Interviewer: The target is a stress-response A/B barrel domain-containing protein from leotiomyceta: MSPTKPIRRVTLFKIPAEEDQQKVLAIYKEMPDKAKRDGQPYILSLAAGPTIEDQRNQGYTIAVISIFASEDDMKYYDNECEAHAALKKVAKPLLQGMMMVYFESIFD

The starting nanobody is: QLQLVESGGGLVQAGGSMRLSCAASGTSYIPVMGWHRQAPGKQRELVAKIYRDSTEYDDSVKGRFTISRDNTKNTVYLQMNSLKVEDTAVYYCAALAANLGGEYYWGQGTQVTVSS

Predicted starting complex, target first:
């Protein structure tokens, strides 16, 4: 597989209870250290936080921006990364909805 | 947090060879390292990059240039053979590192001039 432009990913969660939001965010806080591929951290950037109140937020309460070196690394994150699997186990029963999109930035 | 230092540029005759080196300093893992070039009046363009065991080359350099990497030294190399006048450019080392914001870090560039 050839190298390509970085992949930027936006993930939004609908998690209404603040204490549940804090559980999910605590796992994201450890993600840069715990998410590894072949023993090395591989996520280029991770930002996560509670959404700031706005009439347009449509009930989304957590926003996450992540950047990967390739689509292959993002697929590893989704399908094989143990740190991400641990996050999904905690977040899945707490979600009332989610959205995820990923893209190559026109500025890369 | 990440500094890239290129070496190896200079003047070479067409048909000749040259090897560029770029050492990365810092403690971050660097998934992607590579080389771009910018000729006078042109935009910067990808020459080659290496991601894990995979390499990518611009069509204009395939078969003539080889990118390689020494992970123990965080150093990337570009072996340039069968050089042509159109290879004349400033060559920039580029890197994407884990946990450093997801943006390319760039070296200051090294001039390669191929004379006929």
């Amino acid at each position: 597989m050839s190298p390509t432009k970085p992949i930027r990913r936006v993930t939004l969660f609908k998690i209404p209870a603040e204490e549940d939001q804090q559980k999910v965010l605590a796992i994201y806080k450890e993600m840069p250290d715990k998410a590894k591929r072949d023993g090395q951290p591989y996520i280029l950037s991770l930002a996560a936080g509670p959404t700031i109140e706005d009439q347009r937020n449509q009930g989304y309460t957590i926003a996450v921006i992540s950047i990967f070196a390739s689509e292959d690394d993002m697929k590893y994150y989704d399908n094989e990364c143990e740190a991400h699997a641990a996050l999904k186990k905690v977040a899945k029963p707490l979600l009332q909805g989610m959205m995820m999109v990923y893209f190559e930035s026109i500025f890369d | 947090q990440l500094q890239l230092v290129e070496s190896g540029g200079g003047l070479v005759q067409a048909g000749g060879s040259m090897r560029l080196s770029c050492a990365a300093s810092g403690t971050s893992y660097i998934p992607v390292m590579g080389w771009h070039r910018q000729a006078p009046g042109k935009q910067r363009e990808l020459v080659a990059k290496i991601y894990r065991d995979s390499t990518e080359y611009d069509d204009s350099v395939k078969g003539r240039f080889t990118i390689s990497r020494d992970n123990t030294k965080n150093t990337v190399y570009l072996q340039m053979n069968s050089l042509k006048v159109e290879d004349t450019a400033v060559y920039y080392c580029a890197a994407l590192a884990a946990n450093l914001g997801g943006e390319y870090y760039w070296g200051q560039g090294t001039q390669v001039t191929v004379s006929s």

Designer: Every structure and binding outcome here is a computer prediction, not a measurement.

Interviewer: Numbering sequentially along each chain, the first trial is E56→Y/A97→I, in the binder's CDR2 and CDR3 loops. What happens?

Designer: The modelled interface deteriorates, so the starting design remains the parent. There, E56 rests against target P3, and A97 grazes target L44. The variant cannot be placed reliably. A branched isoleucine may crowd CDR3, but this trial cannot separate the mutations.

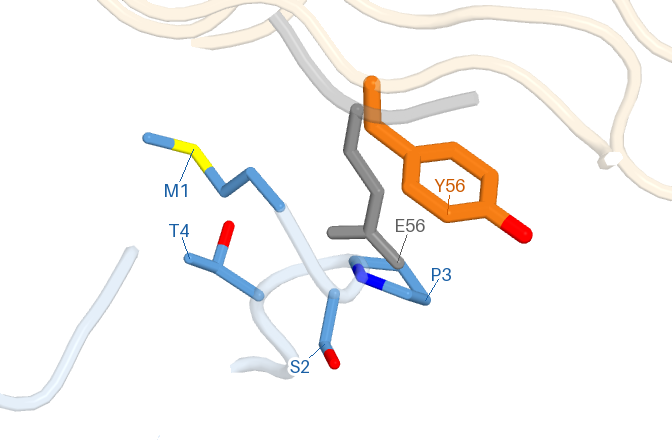
E56→Y near target M1, S2, P3 and T4, with the old side chain gray, the new one orange and target residues blue. Each close-up shows one of several predicted models, with close polar atoms joined by dashes; the text counts only contacts that most of the models share.

Interviewer: What about I30→V, in CDR1?

Designer: Predicted binding is essentially unchanged, and the parent stays. Neither side chain holds a steady contact with the target, although neighboring binder P31 loses its packing against target L44.

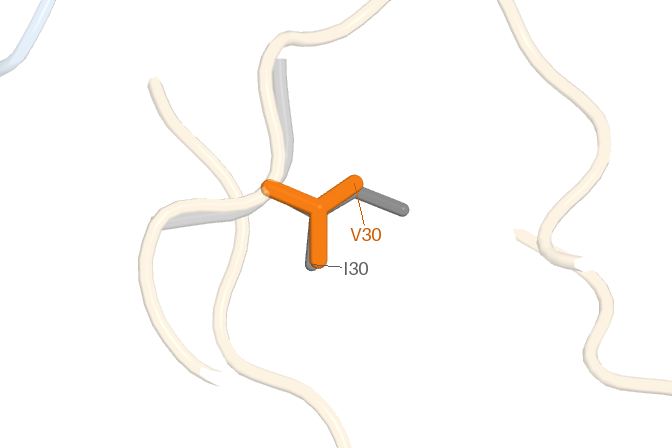
I30→V, with no target residue near enough to draw.

Interviewer: And Y51→L, in CDR2?

Designer: It outperforms in silico and becomes the parent. Tyrosine packs against and hydrogen-bonds to target S70 and D73, whereas leucine only brushes A69 and S70. Meanwhile, binder R52 leaves the like-charged target R37 and switches its salt bridge from D38 to D73. Binder Y29 gains packing on target P41, and binder L46 on target P3. The benefit may come from this rearrangement more than from leucine's own contacts.

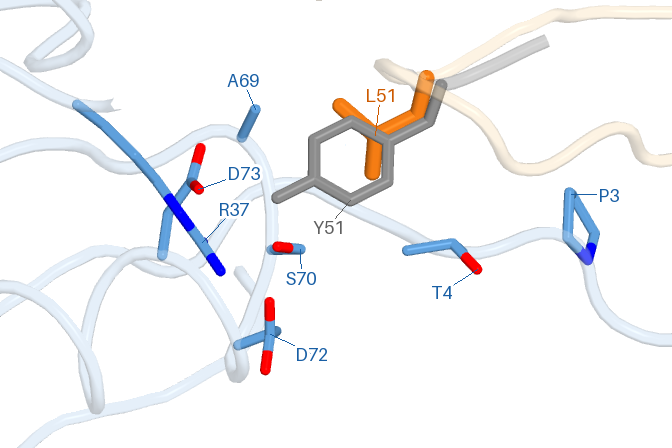
Y51→L among target R37, A69, S70 and D73.

Interviewer: How does D58→W fare, further along CDR2?

Designer: The calculation disfavors it. Aspartate has no lasting target contact, while tryptophan reaches target M1. A chain end is often mobile, so touching it may not repay exposing a large hydrophobic ring.

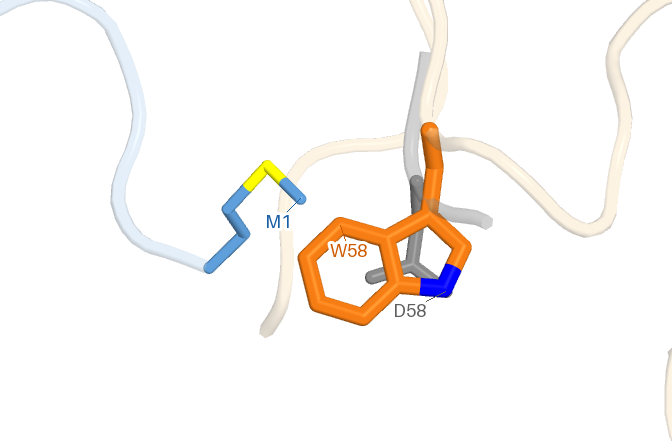
D58→W beside target M1.

Interviewer: Next is P31→L/L51→Y/Y104→W, spanning all three loops.

Designer: The modelled interface improves, and all three carry forward. Where proline lies against target L44, L31 packs against target Y42, a natural partner for a longer hydrophobic side chain. The restored Y51 contacts target A69 and hydrogen-bonds to D73, while binder R52 returns from D73 to target R37 and its D38 salt bridge. Position 104 makes no steady contact either way. No single mutation can take the credit.

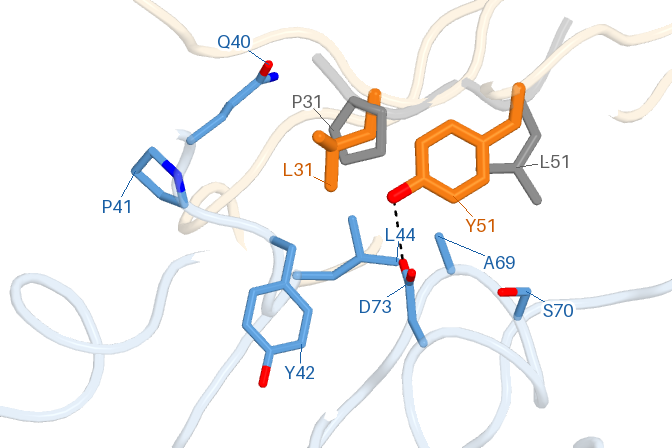
P31→L/L51→Y with target Y42, L44, A69, S70 and D73.

Interviewer: What does E56→Y do alone?

Designer: The modelled interaction holds about level, so it is not kept. In this parent, E56 packs against target T4 and hydrogen-bonds to it, including to its backbone. Tyrosine gives that up, suggesting those bonds bring little net benefit, perhaps because water serves glutamate just as well.

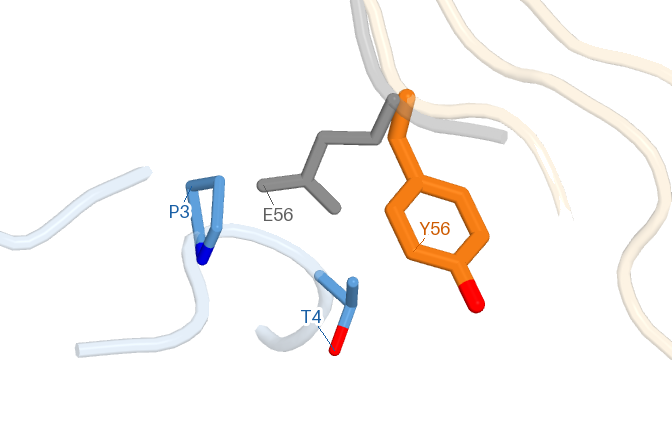
E56→Y beside target P3 and T4.

Interviewer: And Y29→S/K49→Y/A97→F, one in each loop?

Designer: That variant is predicted to bind far more weakly. In the parent, Y29 lies across target Q40 and P41, K49 hydrogen-bonds to the backbone of target T4, and A97 skims target L44. No dependable arrangement emerges afterward. Removing a ring, replacing the lysine and enlarging the alanine could each contribute.

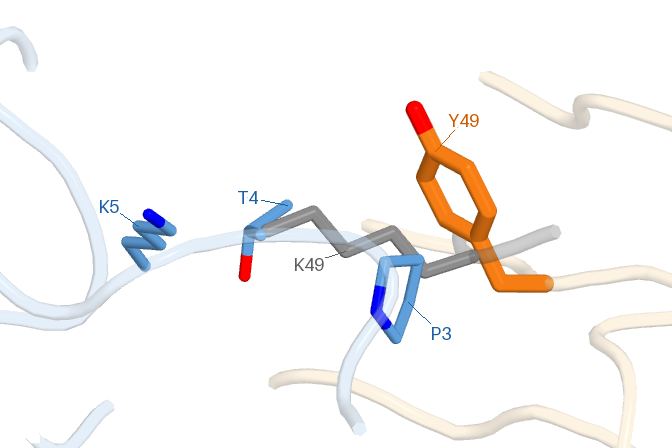
K49→Y near target P3, T4 and K5.

Interviewer: What comes of Y51→W/A97→G?

Designer: It underperforms in silico. Tryptophan settles against target T4, S70 and D72, without tyrosine's hydrogen bond to D73, while G97 still grazes target L44. Binder L31 gains contact with target A69, and binder R52 trades target D38 for D73. That same trade accompanies Y51→L, so it does not decide the outcome by itself. The bulkier ring or a floppier CDR3 might be responsible.

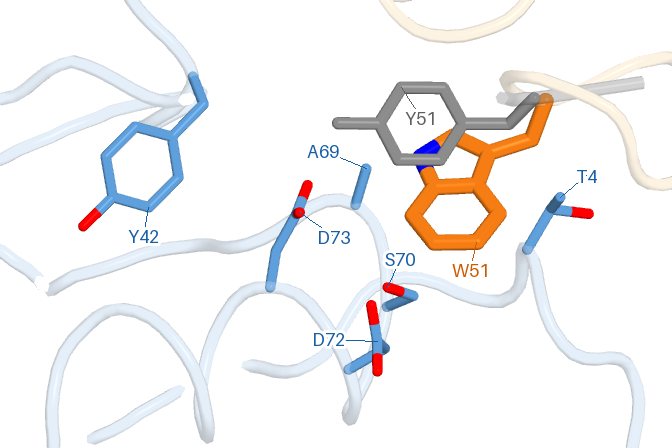
Y51→W among target T4, S70, D72 and D73.

Interviewer: How about G101→L, in CDR3?

Designer: The modelled interface deteriorates sharply. G101 forms a backbone-to-backbone hydrogen bond with L44, on a target strand, and with leucine the binder finds no convincing placement. Glycine can adopt backbone angles and fit spaces that other residues cannot, and this pairing probably needs that.

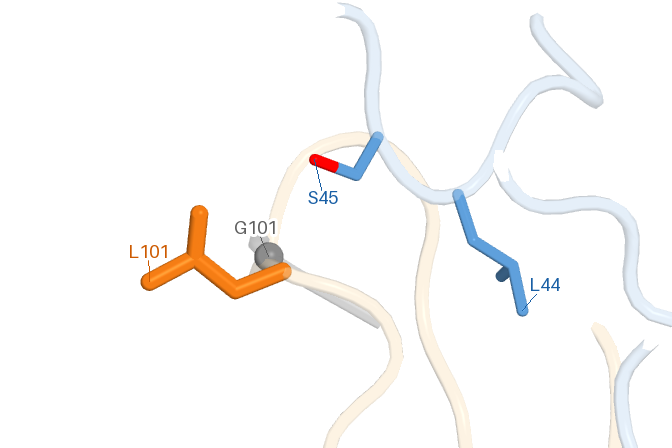
G101→L beside target L44 and S45.

Interviewer: And its neighbor, G102→R?

Designer: It is strongly disfavored by the calculation. G102 lightly touches target L44, S45 and I67, while the arginine variant has no trustworthy bound structure. A long, charged side chain plausibly fits poorly against this largely hydrophobic patch.

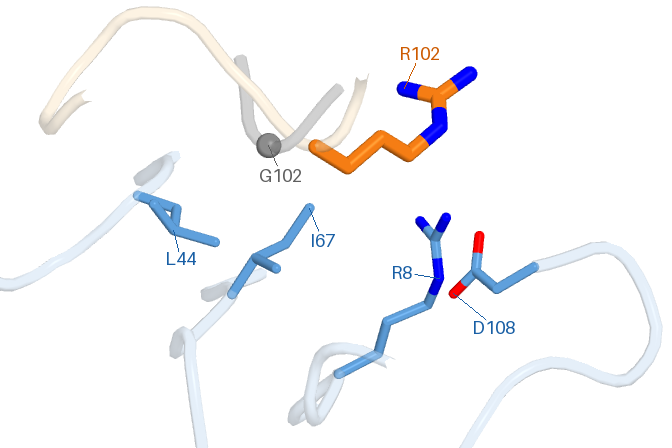
G102→R near target R8, L44, I67 and D108.

Interviewer: What happens with A97→L?

Designer: The modelled interaction gets much weaker. Alanine only just reaches target L44, yet leucine leaves the binding geometry uncertain. Isoleucine and phenylalanine here also belong to disfavored variants, and this trial isolates the position. I infer that bulk disturbs the shape of CDR3.

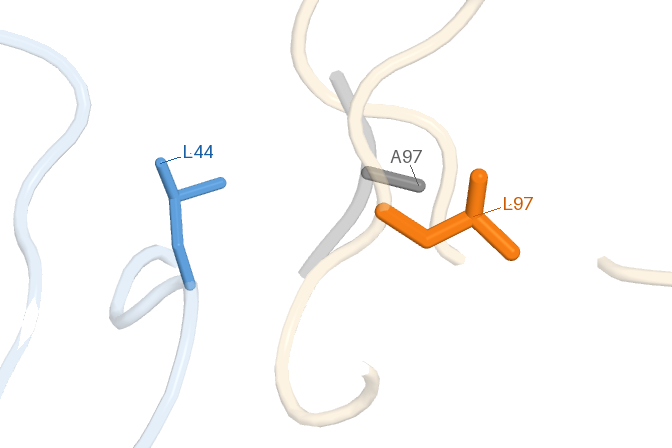
A97→L beside target L44.

Interviewer: In CDR1, what about Y29→F/V32→Y?

Designer: The pair is predicted to bind more weakly. F29 preserves the packing on target Q40 and P41. V32 brushes target A69, whereas Y32 leans on target T4. Binder K49 loses its hydrogen bond to T4, and binder Y51 its packing on target A69 and D73. New contacts from binder L46, R52 and L96 to target M1, D73 and P6, respectively, apparently fail to compensate. Crowding by Y32 seems the likelier cause, though it is not tested alone.

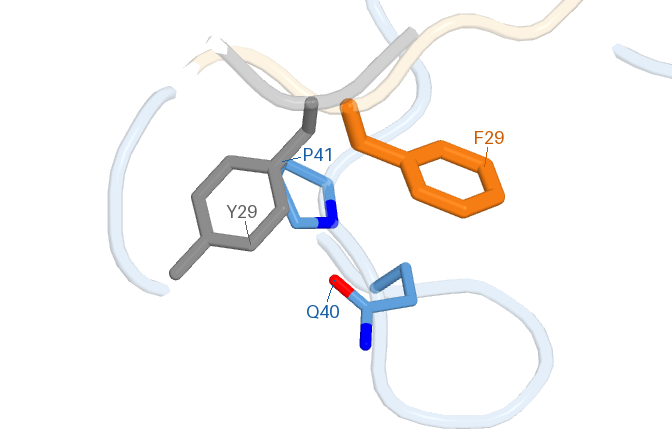
Y29→F beside target Q40 and P41.

Interviewer: Then Y51→R/A98→V/G101→L?

Designer: It underperforms by a wide margin in silico. The mutations affect Y51's hydrogen bond to target D73, A98's packing on target P41 and G101's pairing with target L44, and no reliable complex results. G101→L is very costly alone, so this says little about the other two.

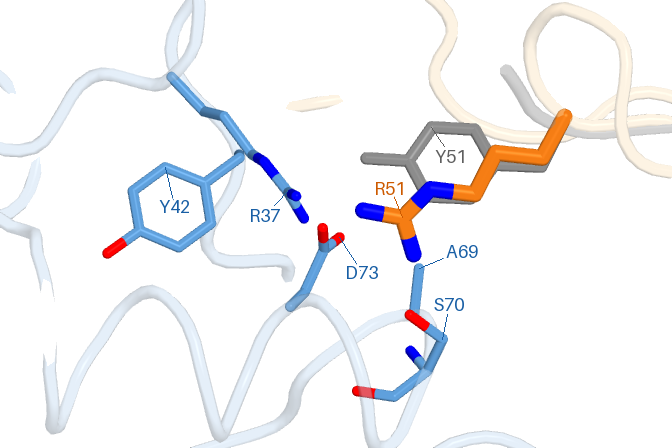
Y51→R overlaid on the parent's pose, near target R37, Y42, A69, S70 and D73.

Interviewer: What does combining I30→V/E56→Y give?

Designer: The combination is predicted to bind more tightly and becomes the parent. I30 has a backbone hydrogen bond to target Q40, while V30 has no steady contact. Y56 merely grazes target T4, without glutamate's hydrogen bonds. These contacts do not explain the gain. Each mutation is about neutral alone, though for I30→V that is in the starting design, so the effect seems to depend on context.

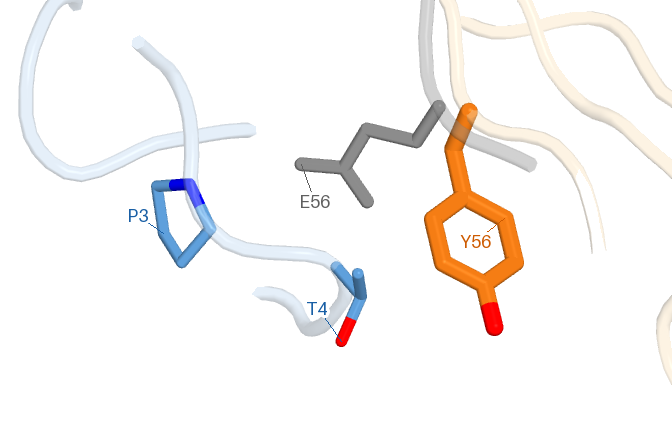
E56→Y near target P3 and T4.

Interviewer: Back in CDR3, how does N99→I/G101→R do?

Designer: The calculation heavily disfavors it. N99 packs against target P32 and hydrogen-bonds to its backbone, while its own backbone pairs with target I43 and L44. The variant has no credible docked position. Isoleucine removes the polar amide, and arginine replaces a glycine already sensitive to leucine, so either could be enough.

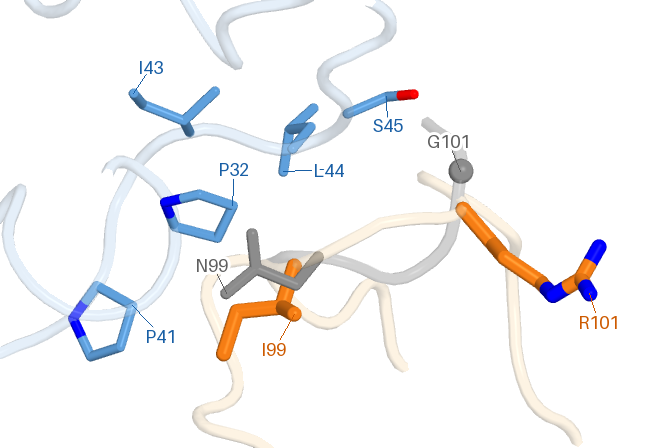
N99→I/G101→R with target P32, I43, L44 and S45.

Interviewer: And Y51→L/N99→A/G102→R?

Designer: Predicted binding is far weaker. The side chains that hydrogen-bond to target D73 and P32 are gone, and arginine replaces the glycine beside target L44 and I67. The structure is too uncertain to read new contacts. G102→R could account for the drop, especially as Y51→L is favored in the starting design.

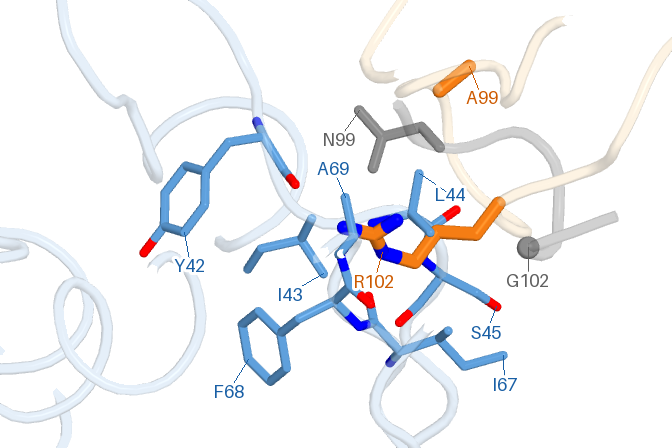
N99→A/G102→R overlaid on the parent's pose, near target I43, L44, S45 and I67.

Interviewer: What about N99→A by itself?

Designer: The modelled interface deteriorates greatly, and the parent stays. Alanine keeps the backbone pairing with target I43 and L44 but loses the packing and hydrogen bond at target P32. That suggests the asparagine side chain is an anchor in its own right.

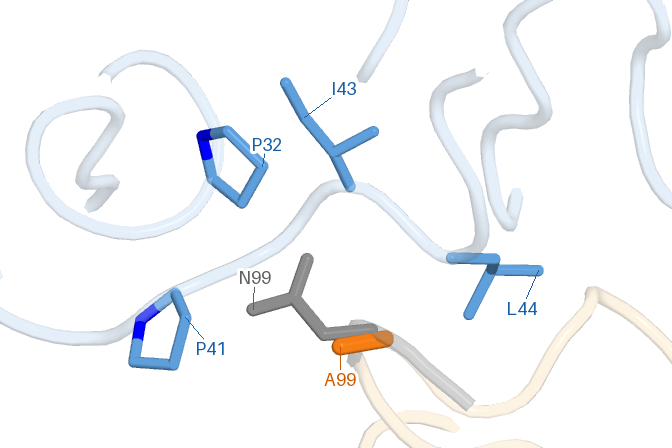
N99→A near target P32, P41, I43 and L44.

Interviewer: Which design comes out best overall?

Designer: The one carrying I30→V/P31→L/E56→Y/Y104→W, with the original tyrosine at position 51. It far outperforms the starting design in silico, with moderate confidence in its predicted interface.

Its sequence is: QLQLVESGGGLVQAGGSMRLSCAASGTSYVLVMGWHRQAPGKQRELVAKIYRDSTYYDDSVKGRFTISRDNTKNTVYLQMNSLKVEDTAVYYCAALAANLGGEWYWGQGTQVTVSS

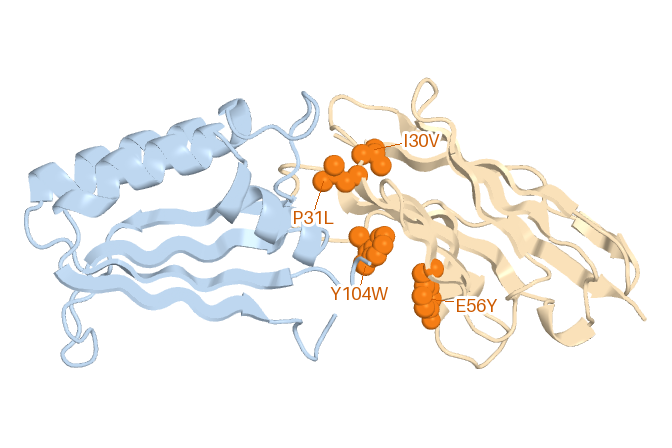
The final complex, with the target pale blue, the binder pale orange and side chains that differ from the start as orange spheres.

Interviewer: So what does this target want from a binder?

Designer: Above all, the predictions favor a CDR3 whose backbone, at positions 99 to 101, pairs with the target around I43 and L44. They favor asparagine at 99 to reach target P32, glycine at 101 and 102, and a small alanine at 97. Binder L96 and A98 add hydrophobic packing on target L44 and P41.

Around that core, the favored design has an aromatic ring at 29 against target Q40 and P41, leucine at 31 against target Y42 and L44, lysine at 49 for the backbone of target T4, and arginine at 52 for target D38, though none is tested in isolation. Tyrosine at 51 hydrogen-bonds to target D73, but leucine there is favored in the starting background.

The calculations argue against bulk at 97, large side chains in place of either glycine, losing the amide at 99, tryptophan at 58 and possibly a large ring at 32. A small residue that hardly meets the target can matter greatly to predicted binding, while an added contact may bring no gain.